# Side-chain swaps in a nanobody against the RecR Toprim domain

The target was the Toprim domain of recombination protein RecR from Bifidobacterium adolescentis.

Target sequence: SVICVVEEPKDVMSIERTREYRGMYHVLGGVINPMANVQPSDLNIAKLIERLKDSEVKEVILALNPNVEGEATTSFLSQLLSQTDIKVTRLASGLP

Starting nanobody, numbered sequentially along the chain: EVQLQASGGGLVQAGGSLRLSCAASRSIEDIFGAGWYRQAPGKQRELVASIILEIRINYPDSVKGRFAISRDNAENTVYLQMNSLKPEDTAVYYCNTLLDPAGSFWGQGTQVTVSS

A model of the two together, with the target as the first chain:
Amino acid sequence: SVICVVEEPKDVMSIERTREYRGMYHVLGGVINPMANVQPSDLNIAKLIERLKDSEVKEVILALNPNVEGEATTSFLSQLLSQTDIKVTRLASGLP
Amino acid sequence: EVQLQASGGGLVQAGGSLRLSCAASRSIEDIFGAGWYRQAPGKQRELVASIILEIRINYPDSVKGRFAISRDNAENTVYLQMNSLKPEDTAVYYCNTLLDPAGSFWGQGTQVTVSS
């Protein structure tokens, strides 16, 4: 199975509208933003790792916004998850 | 900046054990992930153990059941216990940590040689 990681609950609707995804979602609750003092520990990353530990999830799709903060968060999660056997992909940045 | 110091390598007979250590220059309570990798001559570096937030531990099949990763926050150190060593485990072993917000850092390698 597959989990799609998004920044905010509203992003779920945006992805559902594409009709390209039918799996589960994980909402981070934000993005890494040093200027706003938002660090990885402030996000739902630990909860994501717990879901990956106890499930049959084989793929994580990173569907964060393609701005500076979203790219930083994508890079961090990609590095973290590279230490697992889980396939990490990025949702195509096609303009909705 | 984080400095990592890997140690504990050496020469060991097949079937023996070694414990590798990776000491960090700052508290590892803030790390999100740590891993051990190895690289034999002419081969690509491969992951042999990882621990993420002390929640998820991962090993490839080639070492599962023989290697164990752990971390000790009081000693600021990540360990790799290697048991039942085989000649094919011979490689340079590296440790790596992922820290907020600095990204990943690598220690210097330590040579492990397993004689038949």
């Amino acid at each position: 199975s597959v989990i799609c990681v998004v920044e905010e609950p509203k992003d779920v609707m945006s992805i559902e509208r594409t009709r390209e995804y039918r799996g589960m979602y994980h909402v981070l609750g934000g993005v890494i933003n040093p200027m706003a003092n938002v660090q990885p520990s402030d996000l739902n990353i630990a909860k994501l790792i717990e879901r990956l530990k106890d499930s049959e999830v084989k793929e994580v799709i990173l569907a964060l916004n393609p701005n500076v903060e979203g790219e930083a968060t994508t890079s961090f999660l990609s590095q973290l998850l590279s230490q697992t056997d889980i396939k990490v992909t990025r949702l195509a940045s096609g303009l909705p | 900046e984080v400095q990592l110091q890997a140690s504990g390598g050496g020469l060991v007979q097949a079937g023996g054990s070694l414990r590798l250590s990776c000491a960090a220059s700052r508290s590892i309570e803030d790390i999100f992930g740590a891993g051990w990798y190895r690289q034999a001559p002419g081969k690509q570096r491969e992951l042999v153990a990882s621990i993420i937030l002390e929640i998820r531990i991962n090993y490839p099949d080639s070492v599962k059941g023989r290697f164990a990763i752990s971390r000790d926050n009081a000693e600021n150190t990540v360990y790799l216990q290697m048991n039942s060593l085989k000649p094919e485990d011979t490689a340079v072993y590296y440790c790596n940590t992922l820290l907020d917000p600095a990204g990943s850092f690598w220690g210097q390698g330590t040579q492990v040689t397993v004689s038949s």

All structures and binding outcomes here came from computation, and none was measured in an experiment.

## Ser50→Arg

Ser50, in the nanobody's CDR2, lay against the target's Gln83 and hydrogen-bonded to its backbone. With arginine there, the mutant scored below the starting design. It had no reliable binding pose, so its contacts could not be read. Serine reaches a backbone only at close range, and a long, charged side chain probably did not fit that gap.

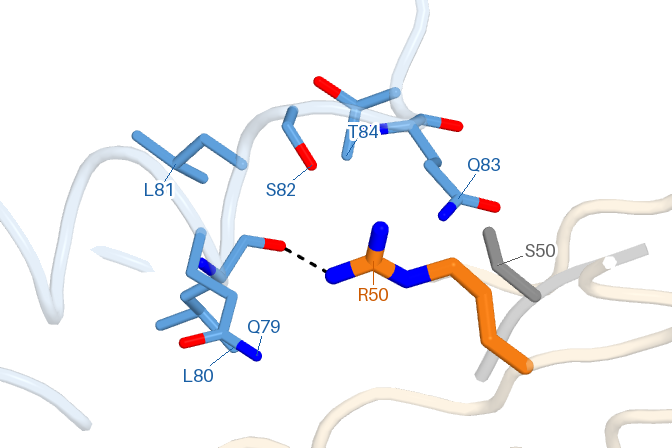
Ser50→Arg near the target's Ser82, Gln83 and Thr84, with the old side chain in gray, the new one in orange and target residues in blue. These views use one predicted model apiece and draw its polar contacts as dashes; a bond that most other predictions lack is treated as absent in the text.

## Ile52→Phe

Ile52 of CDR2 rested on two hydrophobic helix residues of the target, Ile49 and Leu80. The swap to phenylalanine weakened the modelled interaction and left the nanobody's placement uncertain. Both side chains are nonpolar, which suggests that the difficulty lay in the size and shape of the rigid ring.

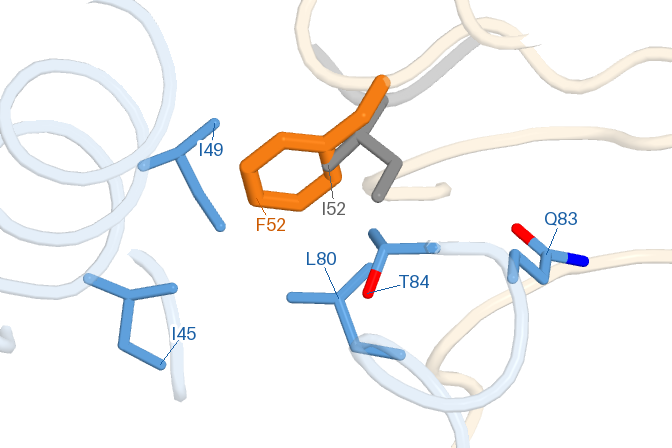
Ile52→Phe laid onto the earlier design's pose, beside the target's Ile49 and Leu80.

## Gly33→His

Gly33 in CDR1 only grazed the target's Leu80 and Gln83. The histidine mutant scored below the starting design, and no dependable pose emerged. A residue with little contact need not have spare room beside it. Glycine may have allowed a close approach, or a backbone shape that histidine disfavors.

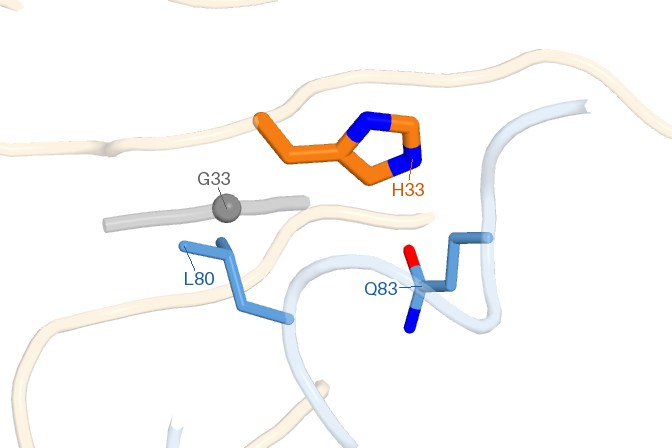
Gly33→His beside the target's Leu80 and Gln83.

## Leu98→Phe

Leu98 in CDR3 lay across Phe76, Gln79 and Leu80, on one face of a target helix. When it became phenylalanine, the modelled interaction got weaker. The complex could not be placed with confidence, but a plausible reading is that branched leucine matched this surface better than a flat ring did.

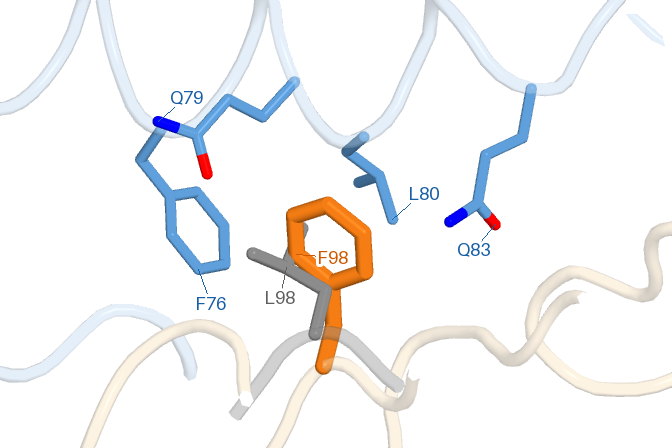
Leu98→Phe with the target's Phe76, Gln79, Leu80 and Gln83.

## Asp100→Ser

Asp100, further along CDR3, touched the target's Pro40. With serine in its place, the modelled interaction stayed about the same, and the starting design remained the best design so far. Serine kept the Pro40 contact, while the nanobody's Phe32 lost touch with the target's Leu80. The negative charge appeared dispensable in this background.

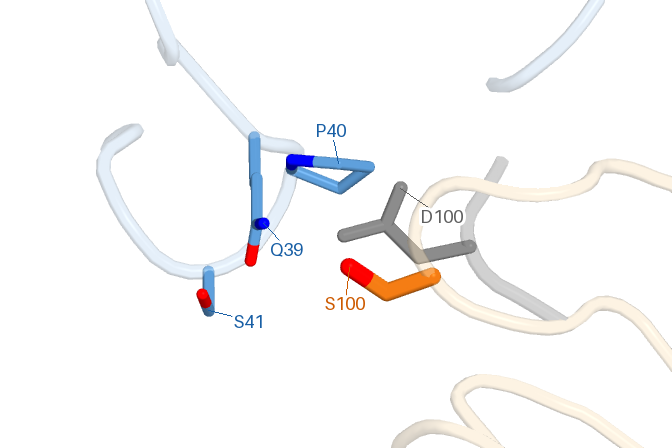
Asp100→Ser beside the target's Gln39, Pro40 and Ser41.

## Asn58→Lys

Asn58 of CDR2 made only glancing contact with the target's Gln83 and Thr84. Lysine here scored below the starting design and gave no trustworthy pose. The target's acidic Asp85 lay nearby, but an opposite charge does not guarantee a salt bridge. A flexible, charged chain may have gained too little to offset its loss of water and mobility.

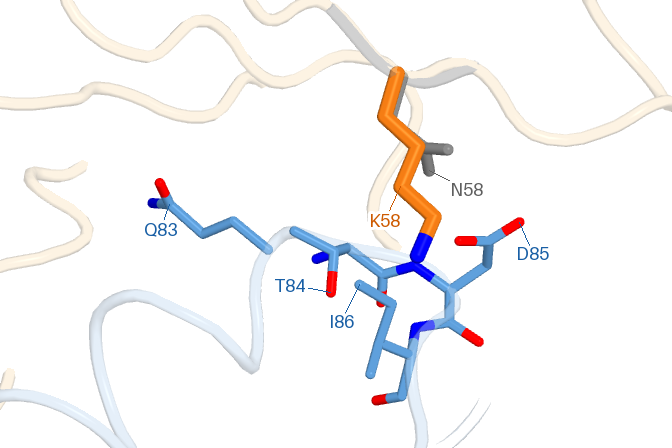
Asn58→Lys laid onto the earlier design's pose, near the target's Gln83, Thr84 and Asp85.

## Ser50→Asp

This swap replaced the nanobody's Ser50, with its hydrogen bond to the backbone of target Gln83, by a short acidic residue. The modelled interaction weakened, and the pose was unresolved. Since both charges had now fared poorly, the site seemed to favor a small, neutral side chain. Aspartate also normally lacks the hydrogen-bond donor that serine offers.

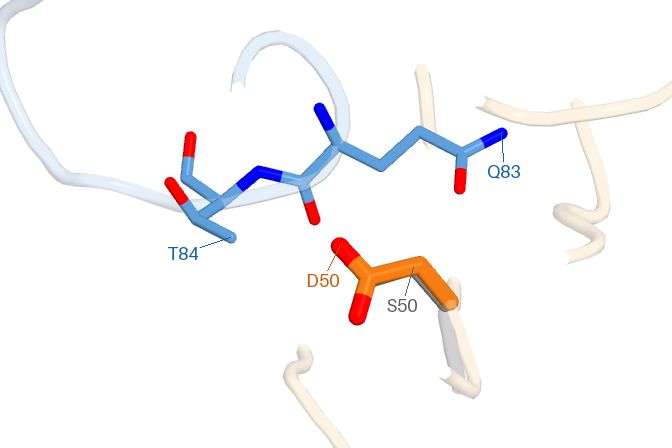
Ser50→Asp laid onto the earlier design's pose, beside the target's Gln83 and Thr84.

## Pro101→Thr

Pro101 in CDR3 had no consistent contact with the target. The threonine mutant scored above the starting design and became the best design so far.

Threonine made no lasting contact either. Elsewhere, the nanobody's Asn58 settled against the target's Thr84, and its Asp100 left the target's Pro40. These shifts do not clearly explain the gain. Proline restricts the backbone, so removing it may have let the loop sit differently.

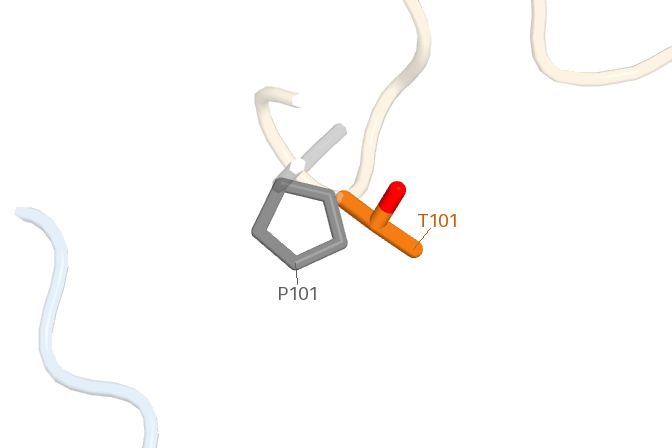
Pro101→Thr, with no target residue close enough to be drawn.

## Leu53→Tyr

In the design carrying Thr101, Leu53 of CDR2 rested on the target's Ala46. Tyrosine at this position made the modelled interaction weaker.

The ring kept the Ala46 contact and also reached the target's Ile45. However, the nanobody's Phe32 came away from Ile45 and Leu80, and its Asp100 lost a hydrogen bond to the backbone of target Ser41. The larger residue probably won its contact by displacing its neighbors.

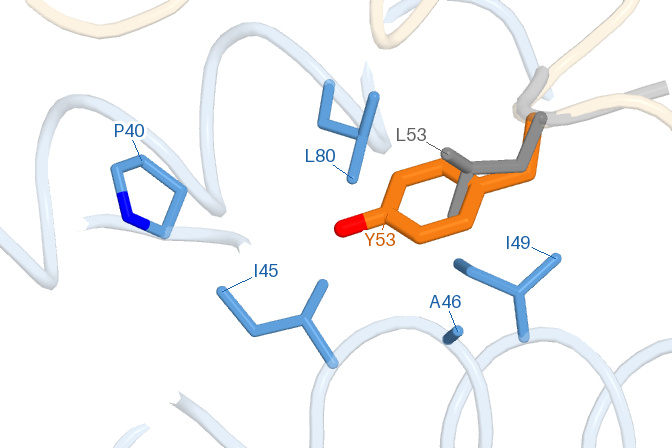
Leu53→Tyr with the target's Ile45, Ala46 and Ile49.

## Asn58→Phe

The nanobody's Asn58 now lay against Thr84, in a loop of the target. Swapping it for phenylalanine strengthened the modelled interaction, and this mutant, which retained Thr101, became the best design so far.

The ring covered both Thr84 and Asp85, and the nanobody's Arg56 gained contacts with the target's Ile49 and Thr84. A broad, uncharged face probably suited this loop better than a small amide or a flexible lysine, although lysine had been tried before Thr101 was present.

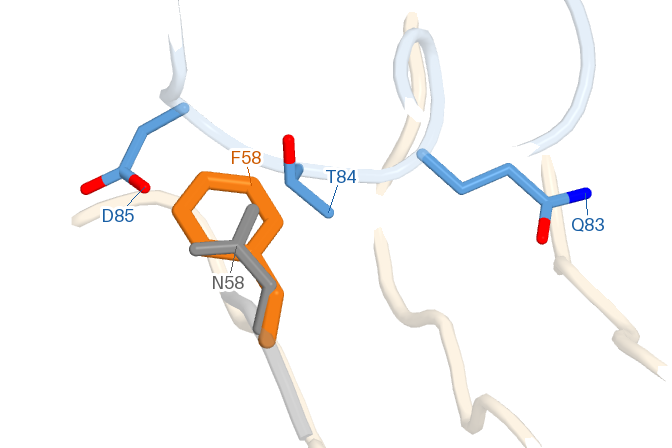
Asn58→Phe beside the target's Gln83, Thr84 and Asp85.

## Ile55→Asn

Ile55 in CDR2 leaned on Ile49, Glu50 and Lys53 along a target helix. The asparagine mutant scored far below the best design so far, with no credible pose. Glutamate and lysine have charged tips, but their carbon stems offer nonpolar surface. Isoleucine probably covered those stems and Ile49 in a way that a polar amide could not.

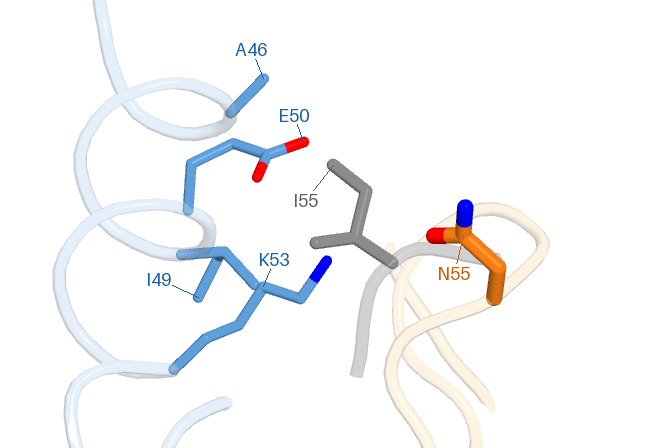
Ile55→Asn laid onto the earlier design's pose, near the target's Ile49, Glu50 and Lys53.

## Ile52→Tyr

Here tyrosine replaced the nanobody's Ile52, which had sat on the target's Ile49 and Leu80. The modelled interaction became much weaker, and no convincing pose was found. Together with the phenylalanine mutant, this suggested a space too tight for an aromatic ring. Burying a hydroxyl among nonpolar residues could have added to the cost.

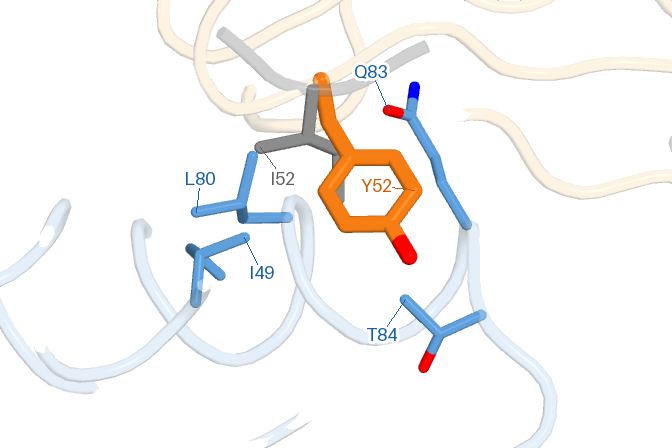
Ile52→Tyr laid onto the earlier design's pose, with the target's Ile49, Leu80 and Gln83.

## Leu98→Tyr

The nanobody's Leu98, still in contact with the target's Phe76, Gln79 and Leu80, was changed to tyrosine. This mutant scored below the best design so far.

Tyrosine hydrogen-bonded to the backbone of Gln79 and touched Gln79, Leu80 and Gln83, but no longer Phe76. The nanobody's Tyr37 gained a hydrogen bond to Gln83, and its Arg56 shifted from the target's Ile49 to Ile86. The new hydrogen bonds apparently did not make up for the lost nonpolar fit. Neither aromatic residue tried here had matched leucine.

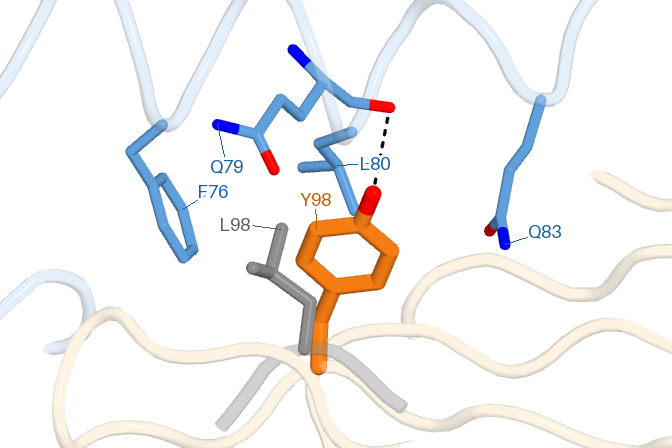
Leu98→Tyr with the target's Phe76, Gln79, Leu80 and Gln83.

## Ile55→Leu

This swap exchanged the nanobody's Ile55, which spanned the target's Ile49, Glu50 and Lys53, for its isomer. The modelled interaction got weaker. Leucine held on to Ile49 but lost Glu50 and Lys53. Nonpolar character alone was evidently insufficient: isoleucine branches closer to the backbone than either leucine or asparagine, and that shape probably helped it lie along the helix.

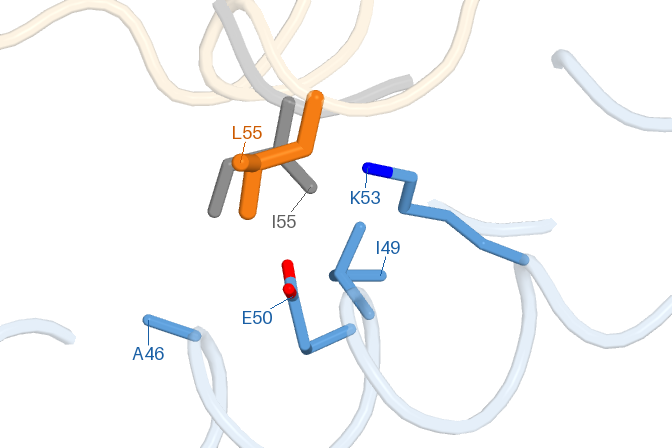
Ile55→Leu beside the target's Ala46, Ile49, Glu50 and Lys53.

## Arg56→Leu

Arg56 of CDR2 touched the target's Ile49 and Thr84 and formed a salt bridge with Asp85. The leucine mutant scored above the best design so far and took its place, keeping Thr101 and Phe58.

Leucine gave up Thr84 and the salt bridge, and nestled against the target's Ile49 and Lys53. Exposed salt bridges often contribute little because water competes for both partners. Nonpolar contact with the helix was probably worth more, and removing a positive charge near Lys53 may also have helped.

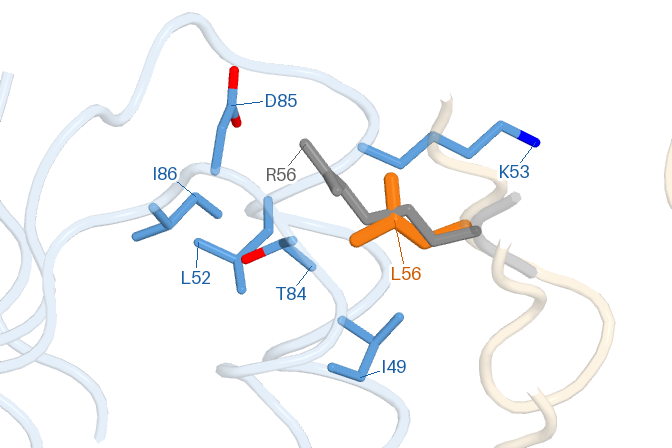
Arg56→Leu with the target's Ile49, Lys53, Thr84 and Asp85.

## Asp100→Tyr

By this stage the nanobody's Asp100 touched the target's Gln39 and Ser41, hydrogen-bonding to both the side chain and the backbone of Ser41. With tyrosine, the modelled interaction weakened.

The ring reached the target's Ile32, Gln39, Pro40 and Phe76, but the hydrogen bonds disappeared. The nanobody's Phe32 also lost contact with the target's Ser41, Ile45 and Leu80. Serine had been tolerated in the starting design, so bulk seemed a likelier cause than loss of charge.

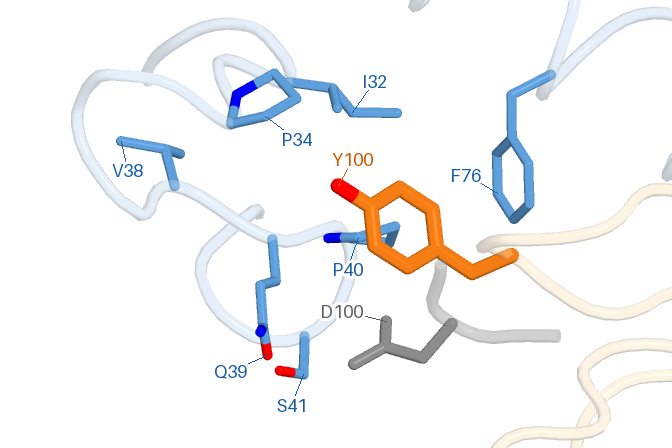
Asp100→Tyr near the target's Ile32, Gln39, Pro40, Ser41 and Phe76.

## The resulting design

The best design overall carried Arg56→Leu/Asn58→Phe/Pro101→Thr. It scored far above the starting nanobody, although its interface was predicted with only moderate confidence.

Final sequence: EVQLQASGGGLVQAGGSLRLSCAASRSIEDIFGAGWYRQAPGKQRELVASIILEILIFYPDSVKGRFAISRDNAENTVYLQMNSLKPEDTAVYYCNTLLDTAGSFWGQGTQVTVSS

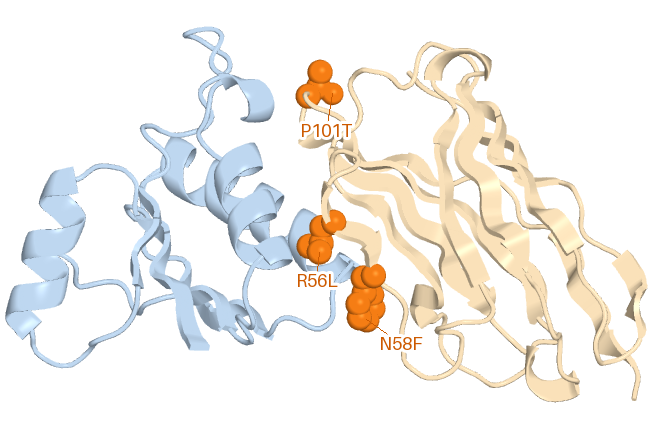
The whole final complex, with the target in pale blue, the nanobody in pale orange and the side chains that differ from the start as orange spheres.

## What this target wants from a binder

The predictions favored close nonpolar contact with the target's helices around Ile45, Ile49, Phe76 and Leu80. The nanobody's Phe32, which was never swapped, spanned much of this surface. Around it, branched aliphatic residues were preferred: Ile52 on the target's Ile49 and Leu80, Leu53 on Ala46 and Ile49, Ile55 and Leu56 on Ile49 and Lys53, and Leu98 on Phe76, Gln79 and Leu80.

The target's Gln83 was the main polar anchor, with modelled hydrogen bonds from the nanobody's Tyr37, Ser50 and Asn96 and contact from its Leu47. Of these, only position 50 was varied, and small, neutral serine did best. At the edges, the predictions favored phenylalanine at nanobody position 58, over the target's Thr84 and Asp85, and a small polar residue at 100, near Ser41. Threonine was preferred to proline at 101, despite making no steady contact.

The changes to avoid, on these predictions, were aromatic rings at nanobody positions 33, 52, 53, 98 and 100, charge at 50, lysine at 58, and asparagine or even leucine at 55. Extra contacts did not pay when established ones were lost around them, and the salt bridge to the target's Asp85 could be traded for a better nonpolar fit.